# Mutating a nanobody against a Halalkalicoccus UspA domain

Target, a UspA domain protein from Halalkalicoccus: MQILVPIDGSGSSFDALRFGVEFARGFDADLAVVHFAAERTEATDDLFERARGEIRDGGLEADPELIETDVVTESGAARKVGERIVSLARERGYDHVVMGRATSGRLERFVVGSASEAVVEESDLPVTLIP

Starting nanobody (VHH): QVQLQESGGGLVQAGGSLRLSCAASGNTSRIGVMGWYRQAPGKEREFVAGITVDSTSYADSVKGRFTISRDNAKNTVYLQMNSLKPEDTAVYYCAAEDSRTNEEYWGQGTQVTVSS

Computed backbone of the complex, before any changes:
Amino acid sequence: MQILVPIDGSGSSFDALRFGVEFARGFDADLAVVHFAAERTEATDDLFERARGEIRDGGLEADPELIETDVVTESGAARKVGERIVSLARERGYDHVVMGRATSGRLERFVVGSASEAVVEESDLPVTLIP
Amino acid sequence: QVQLQESGGGLVQAGGSLRLSCAASGNTSRIGVMGWYRQAPGKEREFVAGITVDSTSYADSVKGRFTISRDNAKNTVYLQMNSLKPEDTAVYYCAAEDSRTNEEYWGQGTQVTVSS
């Protein structure tokens, strides 16, 4: 069983990561952690170090992976990232997606909120949304 | 504790430009999302622009005119405001979210006034 957790630095994505670690441990599943960006930067490295810390604190080891894509630079980027999550899951045969969902009124909703909507709308596989 | 300090507001003629800065200080290592809101007199506070590690987003009313960027070394977020219109007149607030606790922090606001 392979569980996919997309991260983007938001609190909701880290909530999802923490849940995903517990989920993977409970099911003896593999954890795949990914971030979508046009290129790797120092900010990417900082994000991955924080993610490794959360994974290790939860009792697993996994290396976050950068998925390079230009969709993050386009209009409607968050929704397109969601579509890319679905296609990645199909290409790699992931069994479950765990991702964050910002509640109404939080700043992160405006930046990344439509990614989870796109995943729910387009995915054939189980999706767990963490508020 | 995180403290946010805005700067760069002021009076500008329509069509002009301003650059707002928001410096974060304190325990900033877990700040994952930062952005800008604005509030005009008699109106509700509204989202203007936000930034995560590599993603940005803009309100429709400012797309193509405003650009948000971040300098991680200085823990500072910028809002470049071009082609300003009188309807952009508002108090602009910087906001940040702690990525572990989801606690929101707010600056005190900086006034932007666009004259016709």

The site was largely helical. On the target, L107, F110 and V111 offered a hydrophobic patch beside charged R106 and E108, while S10, F14, R18, H35, A43, L47 and R50 met the binder's loops. Numbering is sequential along each chain, not by an antibody scheme.

Nothing was measured in the lab: all structures and outcomes were computed. Each variant was built on and compared with the reference, the best design up to that point.

## R30Y+G50H

R30Y+G50H ranked far lower than the start. Binder R30 in CDR1 had only grazed target R50, and G50 in CDR2 had grazed target V111. The variant had no reliable pose. Histidine may have been too bulky for a glycine's space, though the effect of Y30 could not be separated.

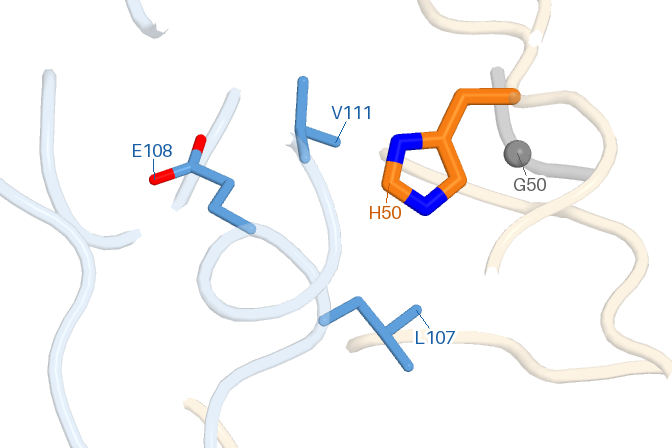
G50H near target L107, E108 and V111, with the old side chain gray, the new one orange and target residues blue. Each close-up shows one of several predicted models, with close polar atoms joined by dashes; a bond that most other predictions lack is treated as absent in the text.

## G35A+R100W

The modelled interface deteriorated sharply with G35A+R100W, and no convincing pose remained. Binder G35 in CDR1 had lain at the edge of target L107. R100 in CDR3 had rested on like-charged target R18 while forming a salt bridge with target E54. Tryptophan removed both the repulsion and the attraction, but even alanine's methyl may have crowded position 35.

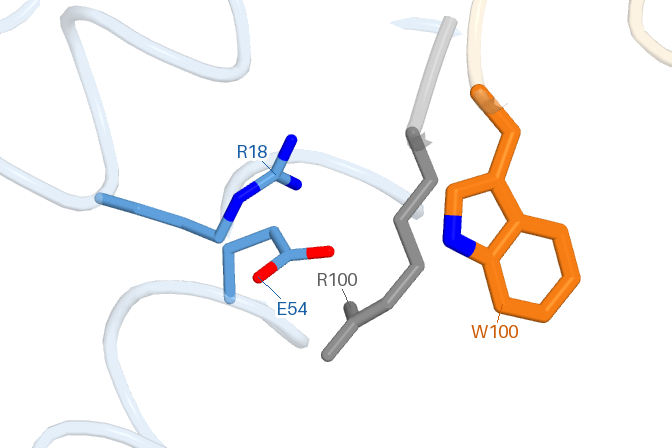
R100W with target R18 and E54.

## G35L+S57L

G35L+S57L was a large predicted loss, again without a dependable pose. Binder S57 in CDR2 had hydrogen-bonded to the backbone of target F110 and packed against V111. A leucine side chain cannot make that bond, and the other leucine added bulk near target L107. Either could have been responsible.

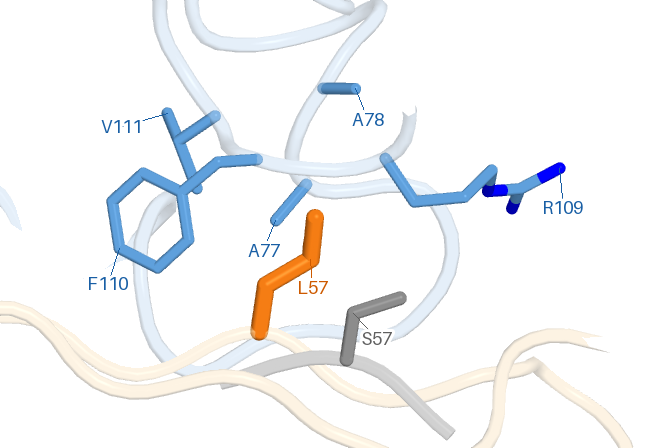
S57L beside target R109, F110 and V111.

## S29L+I31L

S29L+I31L ranked about level with the reference. Binder position 29 only brushed target R50 as serine or leucine, and position 31 made no consistent contact either way. These CDR1 side chains seemed too peripheral to matter much.

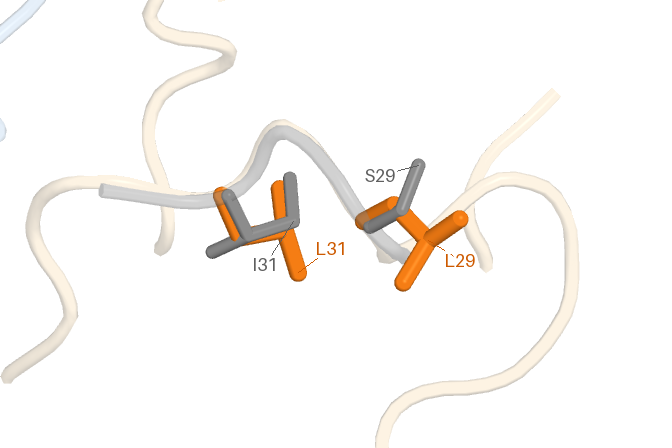
S29L and I31L, with no target residue near enough to be drawn.

## T52D+S55P

T52D+S55P ranked much worse and could not be placed with confidence. Binder T52 had packed against target V111, which S55 skimmed. Aspartate may have put an unwelcome charge by that nonpolar side chain, or proline may have distorted CDR2.

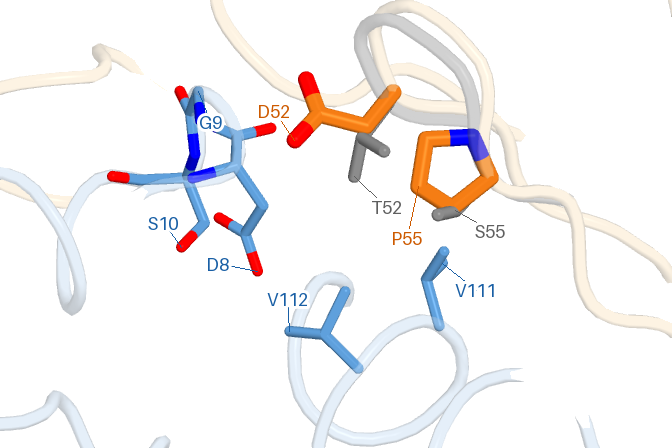
T52D and S55P laid onto the earlier design's pose, near target D8, G9, S10, V111 and V112.

## I51Y+D54S

I51Y+D54S left the ranking essentially unchanged. Binder position 51 stayed marginal to target V111. D54 had hydrogen-bonded to target H35 and packed on A37, whereas serine made only glancing contacts. Around target L107, binder A95, E104 and W106 gained packing, while F47 lost it and E104 lost a hydrogen bond. The bond to H35 looked dispensable here, perhaps offset by that rearrangement.

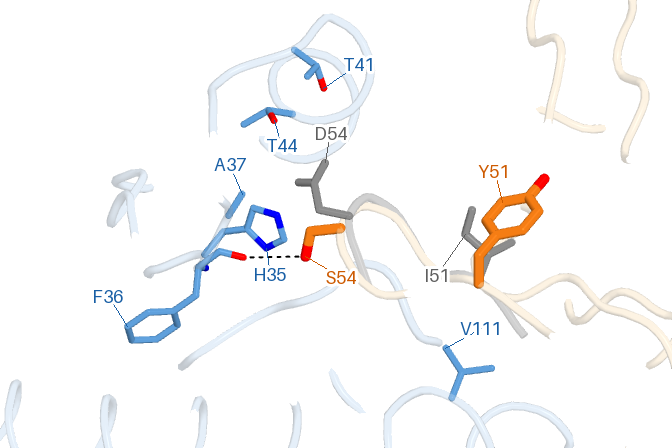
D54S and I51Y with target H35, F36, A37 and V111.

## G50E+R100F

G50E+R100F was predicted to impair binding severely, leaving no trustworthy pose. Glutamate brought size and charge to a binder position near target V111, and phenylalanine could not keep the salt bridge to target E54. Both were plausible causes.

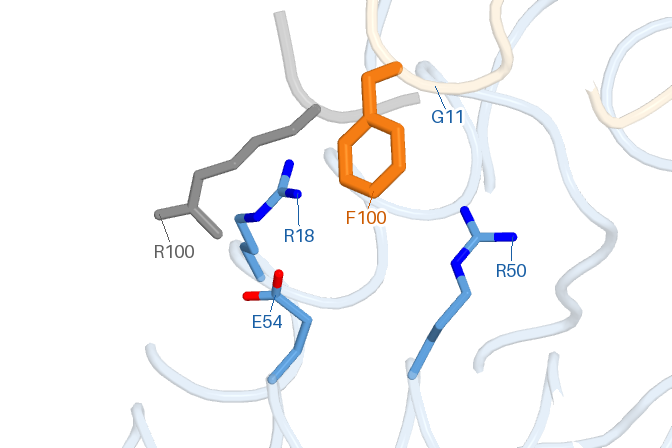
R100F near target R18, R50 and E54.

## T52L+S57N

T52L+S57N ranked far higher and became the reference. Where binder T52 had packed only on target V111, leucine reached G9, S10, E108 and V112. N57 kept the hydrogen bond to the backbone of target F110. Binder V33 took up packing on V111, and N72 gained a hydrogen bond to target D46, although E97 lost its salt bridge with target R106.

The longer nonpolar side chain probably filled the space between the target's loops better, while asparagine preserved the polar anchor. Neither mutation was tested alone.

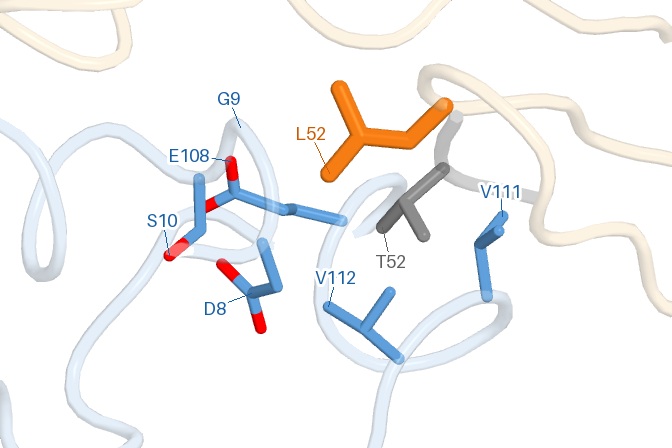
T52L among target G9, S10, E108, V111 and V112.

## G50L+L52F

Against the new reference, G50L+L52F ranked far worse. Binder L50 packed on target L107, F110 and V111, and F52 kept leucine's partners while adding V111. However, binder V33 lost target V111, F47 lost L107, and N72 lost its bond to D46. The added bulk may have displaced packing that already worked.

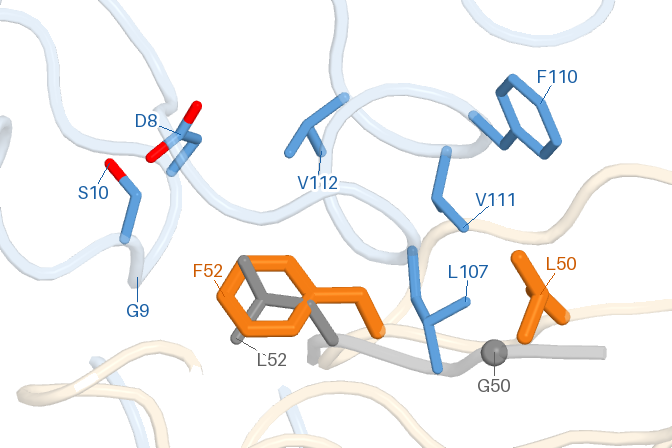
L52F and G50L with target G9, S10, L107, F110, V111 and V112.

## G50S+E104F

A large predicted loss followed G50S+E104F. Binder S50 packed on target L107 and F110. In CDR3, F104 lay against target G105, R106 and L107, where glutamate had merely grazed R106. The pose shifted, separating binder V33 from target E108 and V111, and F47 from F110. The new contacts apparently did not make up for that.

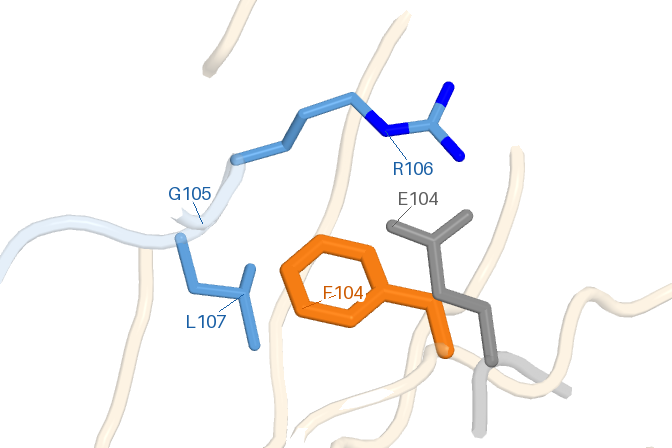
E104F against target G105, R106 and L107.

## L52F+R100K

L52F+R100K ranked much lower. Binder F52 kept target G9 and S10 but traded E108 and V112 for D8 and F110. K100 had no stable contact, whereas arginine had rested on target R18. This second loss with F52 suggested that the ring fitted less well than leucine, though another mutation accompanied it each time.

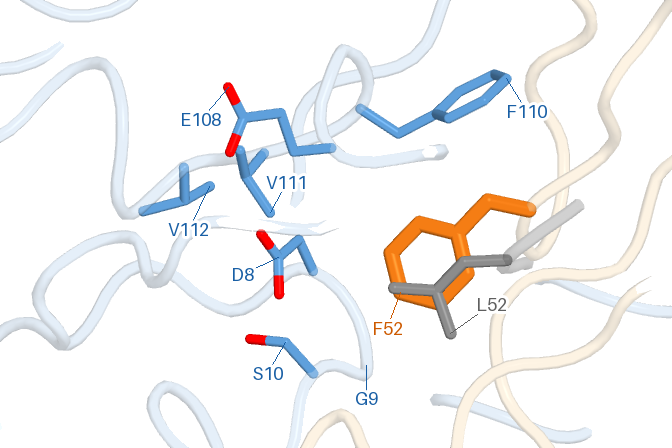
L52F near target D8, G9, S10, E108, F110 and V112.

## G50F+S55G

With G50F+S55G, the modelled interface deteriorated badly and the pose became uncertain. Both binder positions had only skimmed the target around V111. Crowding at 50 would fit the earlier variants, but glycine at 55 may also have loosened CDR2.

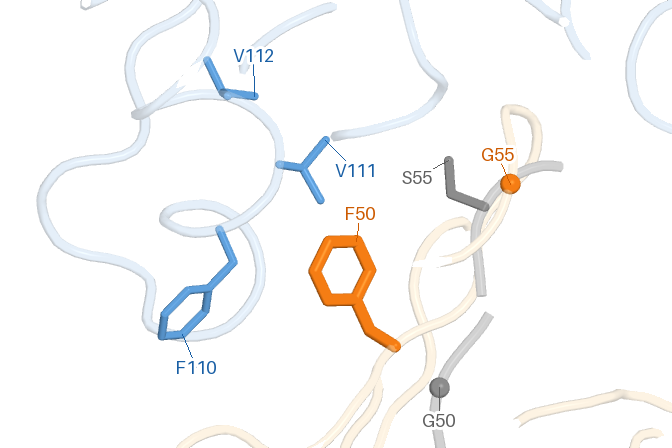
G50F and S55G beside target F110, V111 and V112.

## G35R+A95Y

G35R+A95Y ranked far below the reference and yielded no credible pose. Binder G35 and A95, the latter at the base of CDR3, had both bordered target L107. Large replacements probably left that leucine too little room.

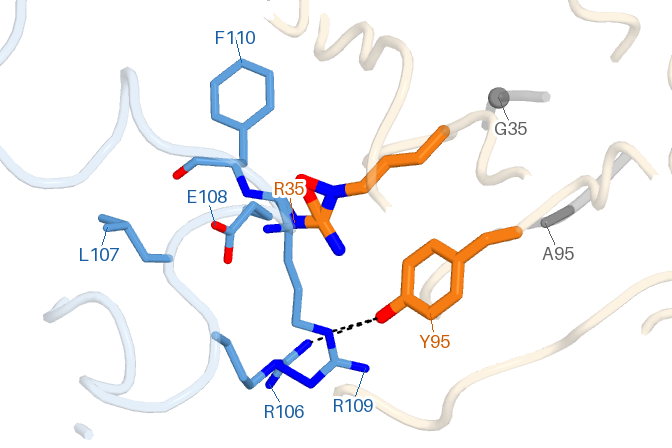
G35R and A95Y around target R106, L107, E108 and F110.

## D54P+S55R

D54P+S55R was predicted to impair binding greatly. Binder P54 lost the hydrogen bond to target H35, while R55 packed on target S75 and V112. L52 came away from target G9, S10 and V112. Since an earlier variant had tolerated losing the H35 bond, a reshaped CDR2 seemed the likelier explanation.

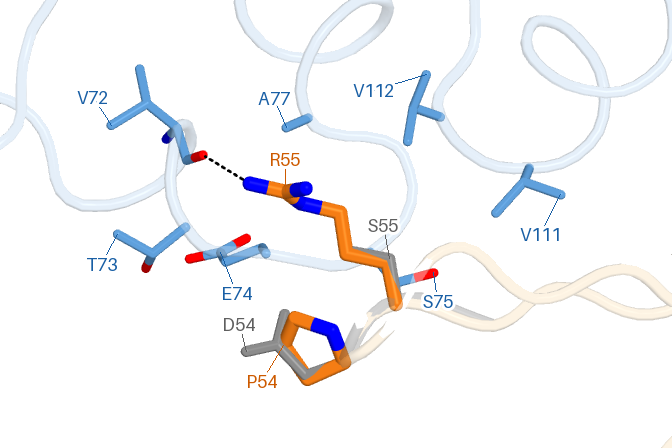
S55R and D54P near target S75, V111 and V112, with the old binder laid onto the new pose.

## V33A+S99V

V33A+S99V ranked higher and was carried forward as the reference. Binder A33 in CDR1 still packed on target L107 and E108 but gave up V111, which L52 picked up. In CDR3, V99 traded serine's hydrogen bond to target R50 for packing on F14. Binder Y37 also regained target F110, and E97 gained a hydrogen bond to the backbone of E108.

Alanine may have let the surfaces settle together, and valine suits an aromatic neighbor, but their contributions were not separated.

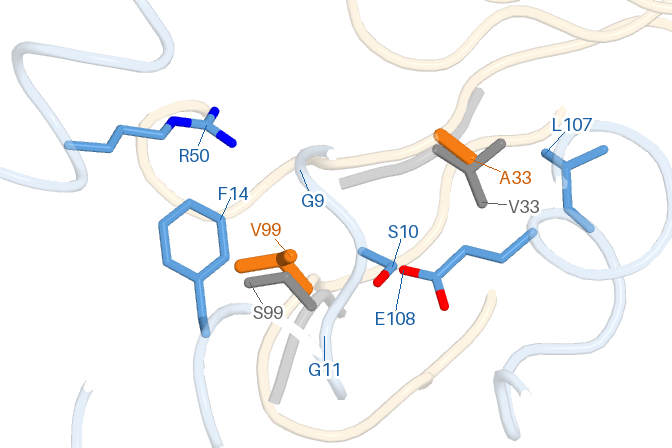
V33A and S99V with target F14, R50, L107 and E108.

## G35N+V53S

G35N+V53S ranked far worse, with no well-defined pose. Binder V53 had packed on target A43 and L47, a nonpolar spot that serine would cover poorly. Asparagine also filled the glycine position by target L107, so the cause stayed ambiguous.

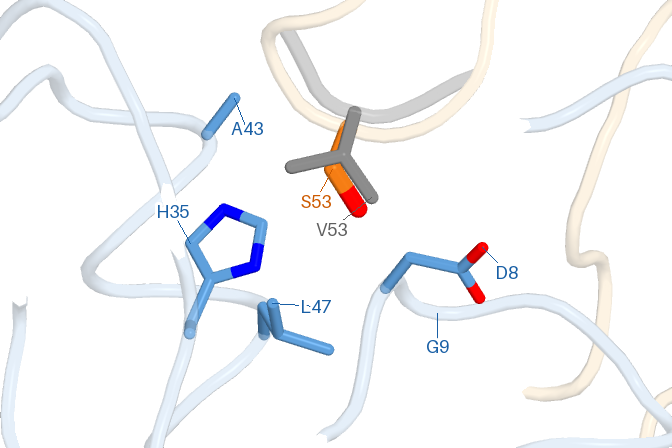
V53S near target H35, A43 and L47.

## The resulting design

The best design was V33A+T52L+S57N+S99V. It ranked far above the start and had a confidently predicted interface.

Its sequence: QVQLQESGGGLVQAGGSLRLSCAASGNTSRIGAMGWYRQAPGKEREFVAGILVDSTNYADSVKGRFTISRDNAKNTVYLQMNSLKPEDTAVYYCAAEDVRTNEEYWGQGTQVTVSS

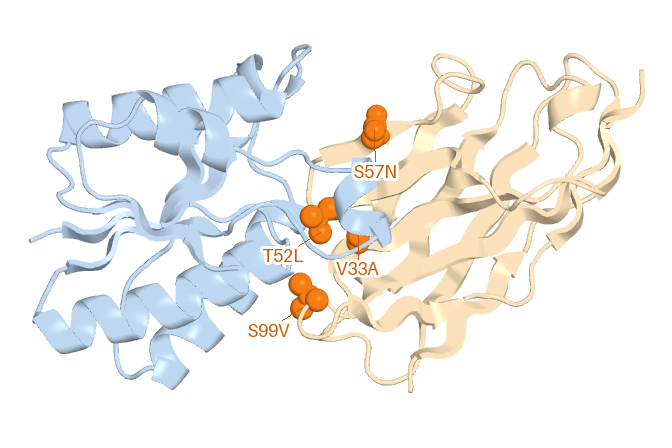
The whole final complex, with the target pale blue, the binder pale orange and side chains that differ from the start as orange spheres.

## What this target wants from a binder

The predictions favored close hydrophobic coverage of target L107, F110 and V111. Binder framework residues Y37 and F47 covered L107 and F110, with a small A33 beside L107. Medium aliphatic side chains suited the neighboring surfaces: L52 against target G9, S10, V111 and V112, V53 against A43 and L47, and V99 against F14.

The favored polar contacts often used the target's backbone. Binder N57 bonded to that of F110, and E97 to that of R106, L107 and E108. Binder N72 and D54 added bonds to target D46 and H35, though the latter looked replaceable.

The predictions argued for keeping glycine at binder 35 and 50, since every variant that replaced either ranked far lower. They also disfavored phenylalanine or aspartate at 52, proline at 54 or 55, and replacing R100, although the R100 variants always carried another suspect change. All mutations came in pairs, so these preferences are inferences. Extra contacts alone did not earn a higher rank: the favored designs added packing while keeping target L107 and F110 covered.